Seventeen Steps on a Minibinder Against a Mrr Restriction Protein

The target is the Mrr restriction system protein from Campylobacter hyointestinalis, and the binder is a 63-residue minibinder.

Target sequence: MKWLYDKTPTNQNLVDDIQTPDENLEANIEEIHLEVKDEIISRILEREPRFFENLALELMKKIGYDVGGSSLTQNGADGGIDGIINEDLFGFSKIYIQAKRYDKGKIGRDALQAFAGALSNKPTTKGLFITTSTFTKEAIEFAKEHQNYSIVLIDKYRLTDLMLKYEVGVEVKEIKKIYKIDADFFEQEI
Starting binder sequence: MSLESLSFRRLYRIYRRAQKLAEAEGLEFDSGELSLLSDGEFDFEDSPNAEFILEAVREDEAR

Predicted complex (target, then binder):
């Protein structure tokens, strides 16, 4: 009741409240894709962490950041860096990746500080931190305020958006054509 | 309403709707704001996108 009286409740409100068929179609597609995105996270969590590390590299390749190739690092030796992407053909510019497959809990500021520390010994300032979970407010603030490094954060919501957009872990089920009237055809002189 | 207690599906639906409302106004939504929503730490007083999130919540509650 609290907000309904702010709207003019007339016959016109029924028309204003009704979504068009096109708007309903878009909403239904989003609902289907929400279920796919939930399934993506569940399937990633069923796999070993190395699977997610490889997925992160494949995603970056599909987006177009893997011009000069990529590789996984050996665990532990690089202080939590899981992958390296060559941004250019010759590898003059690199992106360093940490991929955290997390079921519960959030990525805190300490994890980002550790990642930034691992970058301090590298020739570039570009880092990507990707997770199946979320970041705390403090972690997000740390990444925004860090002056010496460009650290991009990709949480589960951005991850699944990108996976659908670039068709990583998904495939086209069907393609439908939506037609409209060819007005010129019906107005033509015969 | 505690947004951090919602399922991934419901929270993401709210976010996607808010994102579309914001994009219609020429604003961009990033995933950082969705993480703050899920944590209950989103600044509704200071974010230019707060109105779109609140509208999307109202729409979701009306379903």

Every structure here was modelled and every binding effect was predicted by scoring those modelled interfaces; nothing was measured.

The first step combined R9Y/S31I/L36I. In the starting design, the parent sequence at this point, the binder's R9 on helix 1 lay against the target's L34 and formed a salt bridge with E35. On helix 2, S31 touched R158 and L36 sat against K137 and I140. The combination was predicted to be deleterious, so the parent sequence stayed. The model did not place the three new side chains reliably, so their contacts cannot explain the result. R9Y did remove a positive charge that had faced an acidic residue, which may have contributed.

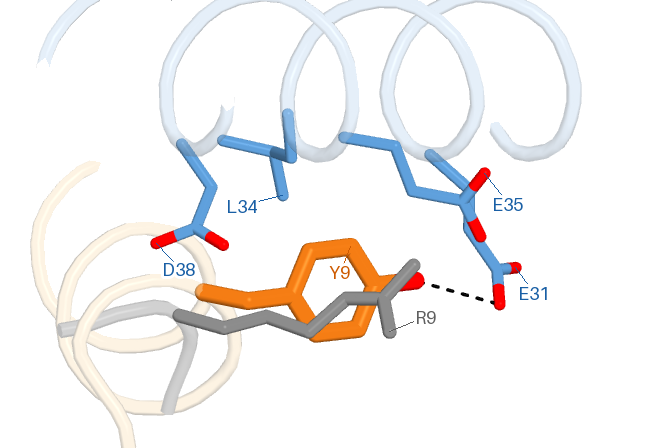
The R9Y substitution, with the old side chain in gray, the new one in orange and target residues E31, L34, E35 and D38 in blue. Only one of the repeated predictions is pictured each time, with dashes for its possible hydrogen bonds; the text counts only contacts that most of the models share.

The second step was L11K/G32N/L34F/S38A. L11, on helix 1, had no steady contact with the target. On helix 2, G32 only grazed the target's I140, L34 lay against Y157, and S38 made slight contact with Y157. Together these changes were predicted to be beneficial and became the new parent sequence. K11 and F34 both rested on Y157, while N32 touched I140 and hydrogen-bonded to the backbone of L153. The binder also shifted, bringing its Y15 against Y157 and D161. A plausible reason is the added aromatic and polar contact, though no single substitution can be credited.

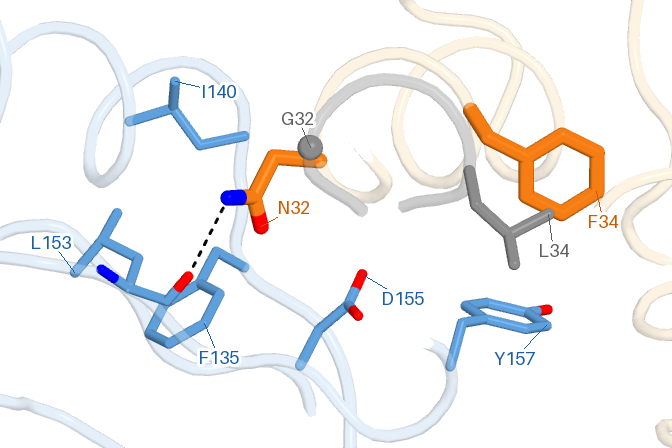
The G32N and L34F substitutions, shown with target residues F135, I140, L153, D155 and Y157.

Next came R13K alone. R13, on helix 1, formed a salt bridge with the target's E31 and touched L34. The effect was predicted to be neutral, and the parent sequence was kept. K13 preserved both contacts, which fits one positive charge replacing another.

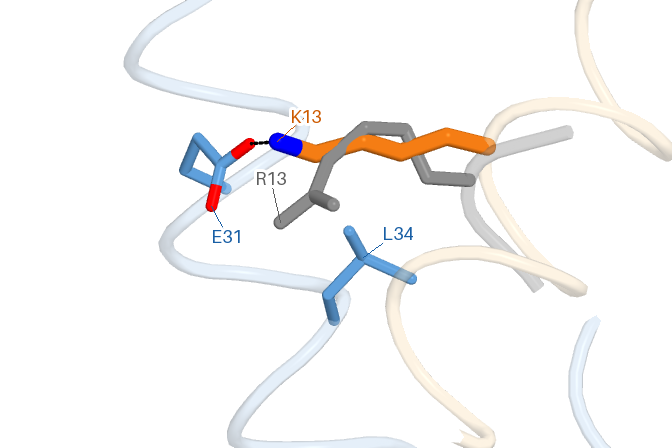
The R13K substitution, shown with target residues E31 and L34.

The fourth step joined Y12L/R16E/E28P. On helix 1, Y12 touched the target's K37 and Y157, among others, and hydrogen-bonded to K37 and D161. R16 paired with E30 but sat near the like-charged K37. E28, in a loop, had no steady contact. This set was predicted to be strongly beneficial and was carried forward. L12 kept its contacts with K37 and Y157 but lost the hydrogen bonds, while E16 now formed a salt bridge with K37, although it sat near the acidic D161. The binder shifted again. Turning a repulsion at K37 into an attraction probably helped, but the three changes were not separated.

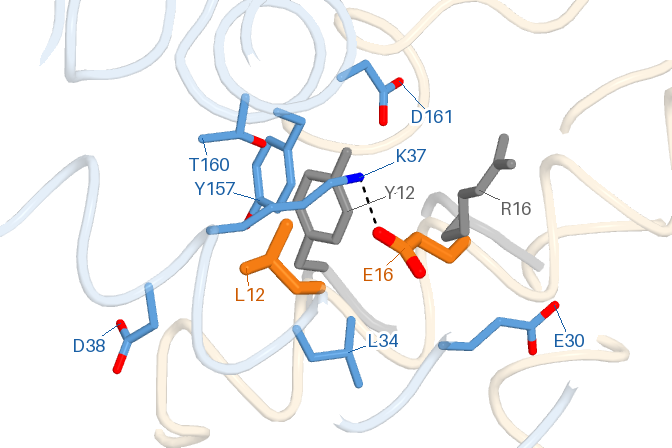
The Y12L and R16E substitutions, shown with target residues E30, L34, K37, D38, Y157, T160 and D161.

Step five tried F8K/Q19Y/R58Y. F8, on helix 1, was buried among the target's D38, I41, K156 and Y157. Q19, on the same helix, hydrogen-bonded to D161, and R58, on helix 3, made slight contact with D6. The model predicted this combination to be strongly deleterious, and the parent sequence stood. K8 only grazed K156. Y19 moved its contact to R158, and Y58 gained contacts with K7, T8 and P9. The likeliest cost was replacing a greasy aromatic with a positive charge beside K156, though the effects remain entangled.

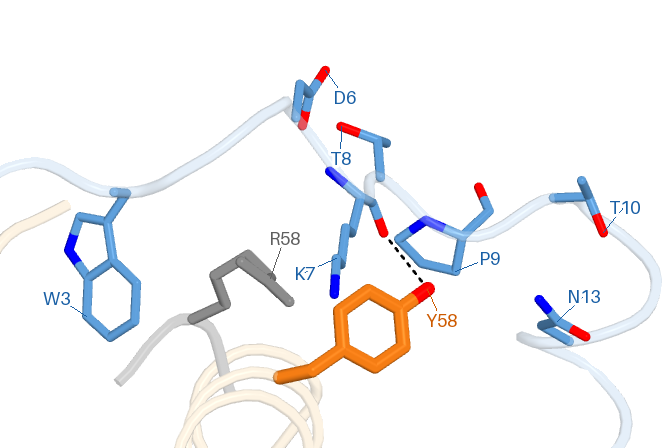
The R58Y substitution, shown with target residues W3, D6, K7, T8, P9, T10 and N13.

The sixth step was L12Y/F34L/F42V. L12 touched the target's K37 and Y157, F34 lay on Y157, and F42, in a loop, had no steady contact. The prediction was strongly deleterious, and nothing was carried forward. Y12 actually gained contacts, including hydrogen bonds to T160 and the backbone of K156, and L34 still touched Y157. However, the binder shifted, and contacts made by R9, E16 and Q19 were lost. More contacts at one position did not mean a better predicted interface overall.

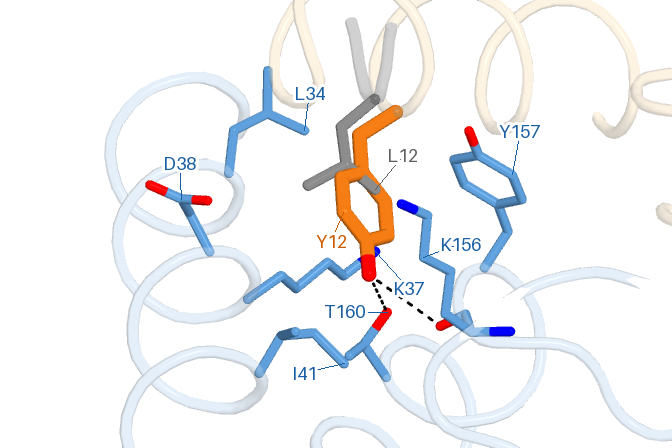
The L12Y substitution, shown with target residues L34, K37, D38, I41, K156, Y157 and T160.

Then came R13Q/Q19A/L36F/E61V. R13 paired with the target's E31 and touched L34, Q19 hydrogen-bonded to D161, and L36 sat against K137 and I140. E61, on helix 3, had no steady contact. Again the combination was predicted to be strongly deleterious, leaving the parent sequence in place. Q13 kept only L34, A19 lost its contact, and F36 held the same two neighbors as before. The loss of the charge facing E31 and of the polar group facing D161 may account for much of this.

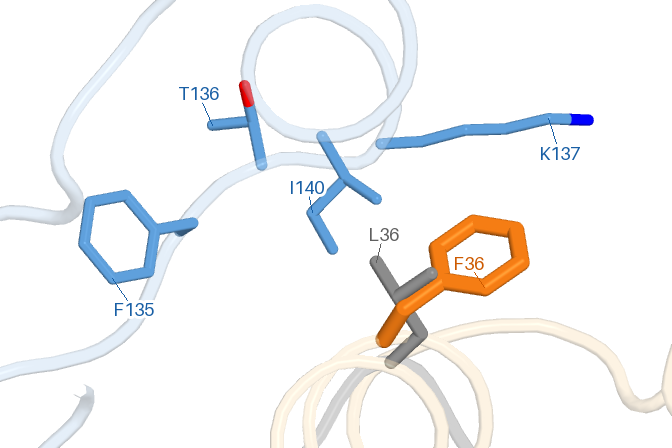
The L36F substitution, shown with target residues F135, T136, K137 and I140.

Step eight was S35G alone. S35, on helix 2, touched the target's T134 and Y157 and hydrogen-bonded to D155. Its removal was predicted to be neutral, so the parent sequence did not change. G35 made only slight contact with those three residues, which suggests that the serine's side chain contributed little to the predicted binding.

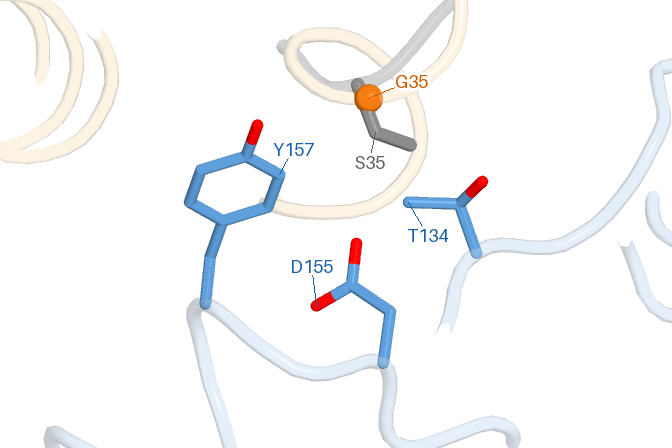
The S35G substitution, shown with target residues T134, D155 and Y157.

Step nine combined F8R/E16R/F34W/L37V. F8 filled the space around the target's D38, I41, K156 and Y157. E16 paired with K37, F34 lay on Y157, and L37, on helix 2, had no steady contact. The set was predicted to be strongly deleterious and was dropped. R8 gained a salt bridge with D38 but no longer touched Y157 or K156. R16 switched its pairing to E30, and W34 still rested on Y157. As with K8, a positive charge probably made a poor substitute for the phenylalanine, but the other changes may have contributed.

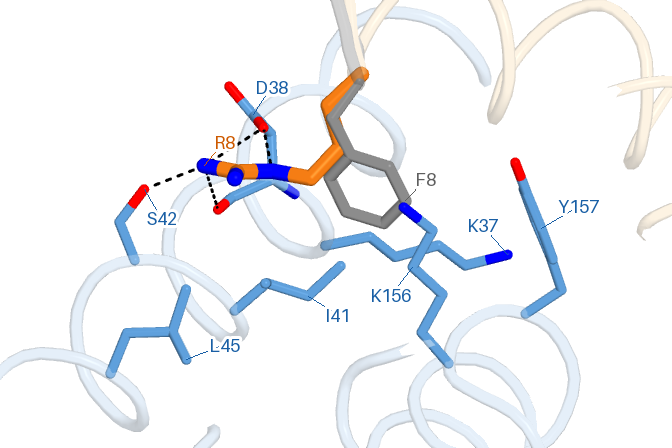
The F8R substitution, shown with target residues K37, D38, I41, S42, L45, K156 and Y157.

L54E was tested next. L54, on helix 3, had no steady contact with the target. The substitution was predicted to be neutral, and the parent sequence was retained. E54 made no steady contact either, consistent with a position outside the interface.

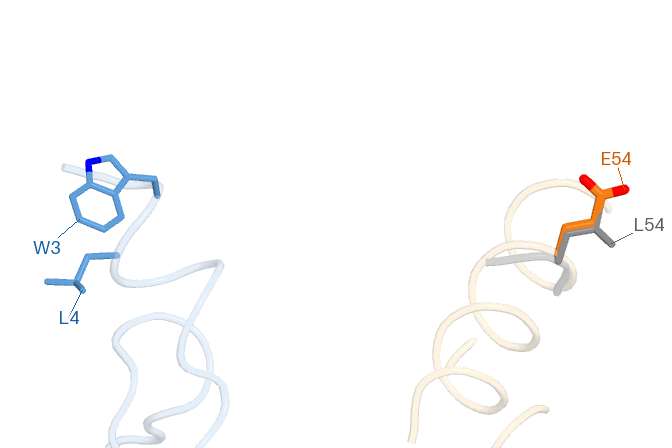
The L54E substitution, shown with target residues W3 and L4.

Step eleven was E33D, on helix 2, where E33 also lacked a steady target contact. It too was predicted to be neutral and was not adopted. D33 kept the negative charge and likewise touched nothing steadily.

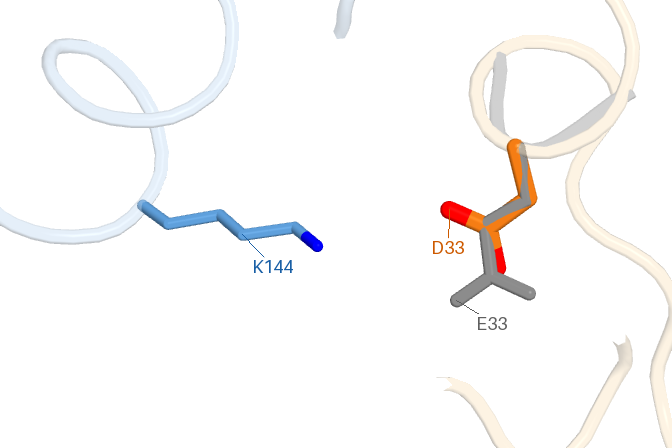
The E33D substitution, shown with target residue K144.

Step twelve was L37Y. L37, on helix 2, had no steady contact with the target. This single substitution was predicted to be beneficial, and it joined the parent sequence. Y37 made no steady contact itself, though the binder's E41 gained a hydrogen bond to the backbone of the target's K137. The contacts do not clearly explain the improvement.

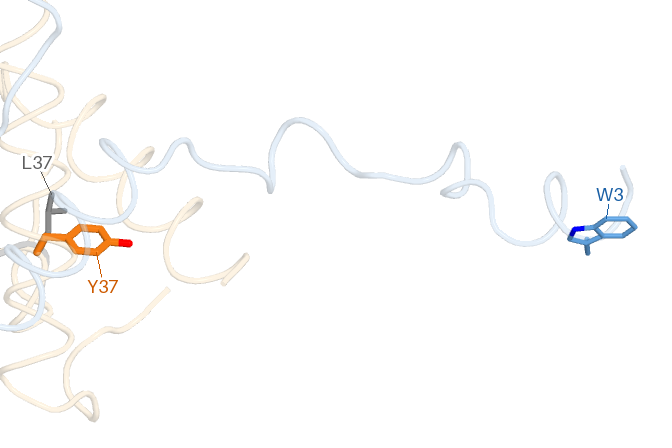
The L37Y substitution, shown with target residue W3.

K20R followed. K20, on helix 1, formed a salt bridge with the target's E30. The swap was predicted to be neutral, and the parent sequence remained. R20 made the same salt bridge, so the key feature, a positive charge, was preserved.

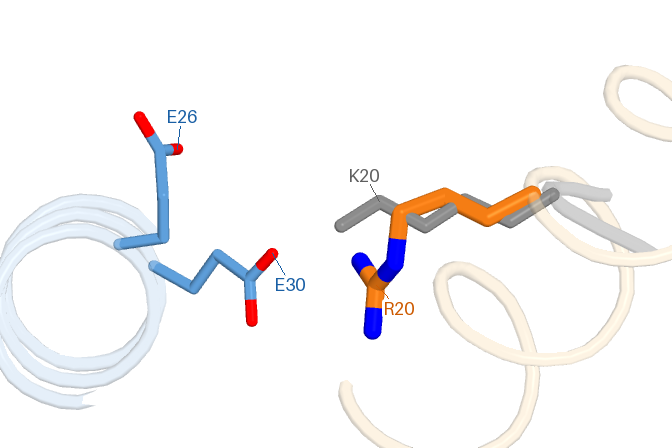
The K20R substitution, shown with target residues E26 and E30.

Step fourteen brought F8V/Q19R/S35N/E41D. F8 sat among the target's D38, I41, K156 and Y157, Q19 hydrogen-bonded to D161, and S35 contacted T134, D155 and Y157. E41, in a loop, paired with K106 and hydrogen-bonded to the backbone of K137. The result was predicted to be strongly deleterious, and the parent sequence was kept. V8 only grazed D38 and K156, while R19 gained a salt bridge with D161 but sat near K37. N35 kept the serine's contacts, and D41 paired with K137 instead of K106. The smaller side chain at position 8 probably left contact unfilled, though it was not tested alone.

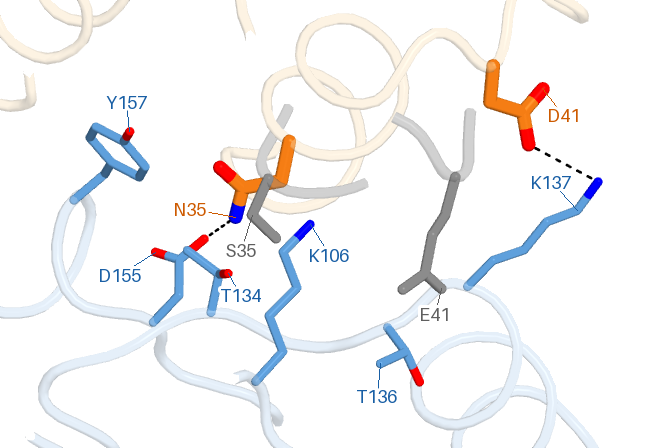
The S35N and E41D substitutions, shown with target residues K106, T134, T136, K137, D155 and Y157.

Next was R13Y/E16N/S31L/F34Q. R13 paired with the target's E31, E16 with K37, S31 hydrogen-bonded to D155 and touched R158, and F34 lay on Y157. This was predicted to be strongly deleterious and was not carried forward. Y13 kept only L34, N16 merely grazed L34 and K37, L31 kept R158, and Q34 had no steady contact. Two salt bridges and an aromatic contact vanished together, a likely but unseparated cause.

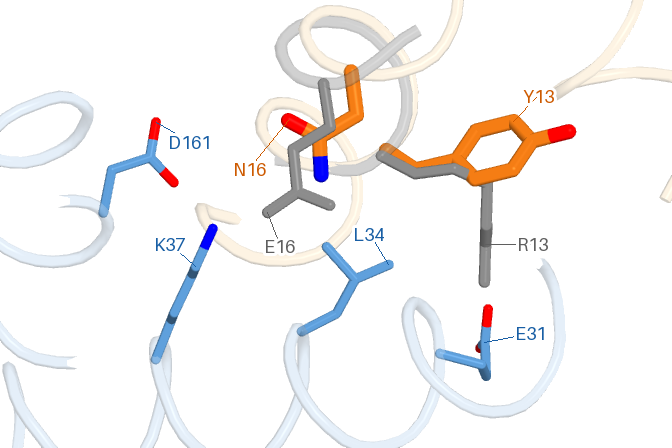
The R13Y and E16N substitutions, shown with target residues E31, L34, K37 and D161.

Step sixteen was S31R/A38L/E41Q/D43M. S31 contacted the target's D155 and R158, A38 grazed Y157, E41 paired with K106, and D43, in a loop, made slight contact with K137. Together the changes were predicted to be deleterious, so the parent sequence held. R31 sat against the like-charged R158, L38 now touched Y157, Q41 lost the salt bridge but kept the K137 backbone bond, and M43 still only grazed K137. The charge changes at 31 and 41 both looked unfavorable, but neither was isolated.

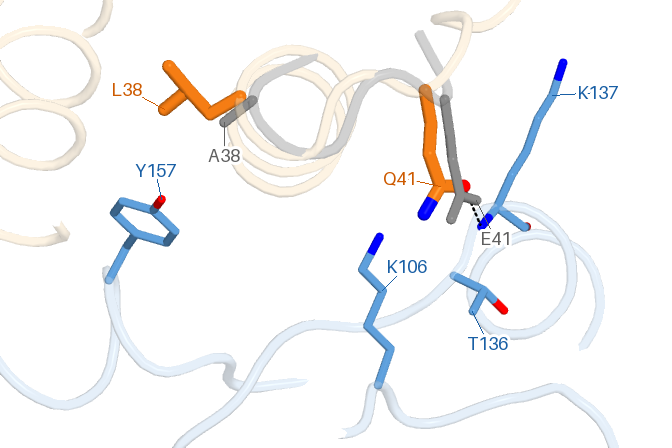
The A38L and E41Q substitutions, shown with target residues K106, T136, K137 and Y157.

Step seventeen was S35K alone. S35 touched the target's T134 and Y157 and hydrogen-bonded to D155. The lysine was predicted to be strongly deleterious, and the parent sequence was unchanged. K35 formed a salt bridge with D155 and still touched Y157, but the binder's Y15 lost its contacts with D161. Since glycine was tolerated here, the problem was probably the lysine's bulk or charge rather than the loss of serine.

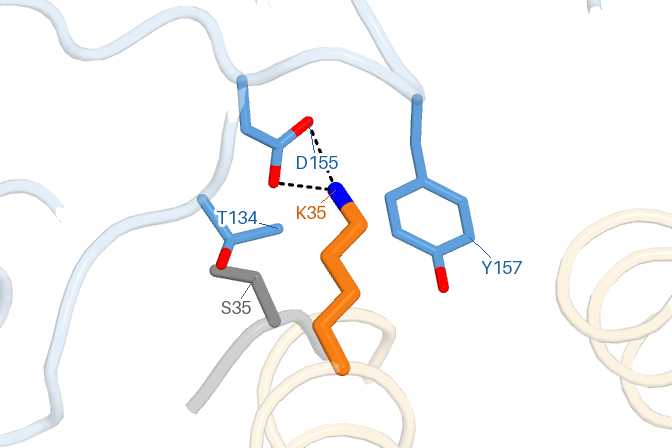
The S35K substitution, shown with target residues T134, D155 and Y157.

The best design overall was therefore the parent sequence set by L37Y, carrying L11K/Y12L/R16E/E28P/G32N/L34F/L37Y/S38A. It was predicted to be strongly beneficial relative to the starting design.

Best binder sequence: MSLESLSFRRKLRIYERAQKLAEAEGLPFDSNEFSLYADGEFDFEDSPNAEFILEAVREDEAR

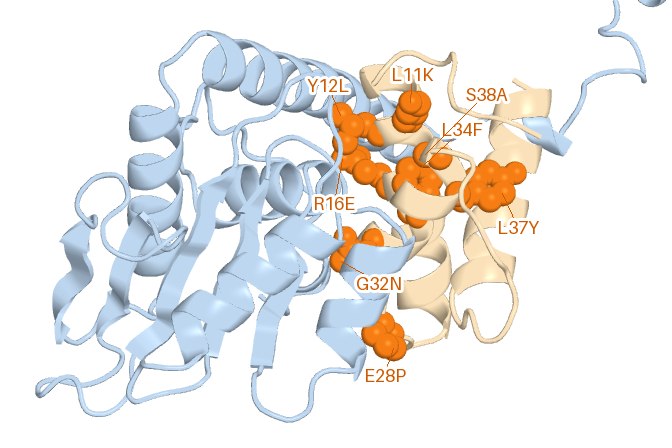
The whole final complex, with the target in pale blue, the binder in pale orange and the side chains that differ from the start as orange spheres.

For this target, the predictions favor a first helix that matches charge with charge. Positions 13 and 20 want a positive side chain facing the target's E31 and E30, and either lysine or arginine served. Position 16 appears to want a negative one facing K37, since the sets that put arginine or asparagine there fared badly. Position 8 seems to need a large aromatic: lysine, arginine and valine all appeared in strongly deleterious sets. Leucine at 12 and glutamine at 19 also look worth keeping, though neither was tested alone.

On the second helix, phenylalanine at 34 against the target's Y157 is the favored choice, but its evidence comes only from combinations. Position 35 should stay small and uncharged; serine and glycine were predicted to be equivalent, while lysine was costly despite its new salt bridge. At 31, serine is the safer choice, with the same caution about combined changes. Tyrosine at 37 helped on its own for reasons the contacts do not show. In the loop, glutamate at 41, facing K106, is best left alone. Above all, the predictions warn against judging a substitution by its new contacts alone, because several gained a bond while the design as a whole fared worse.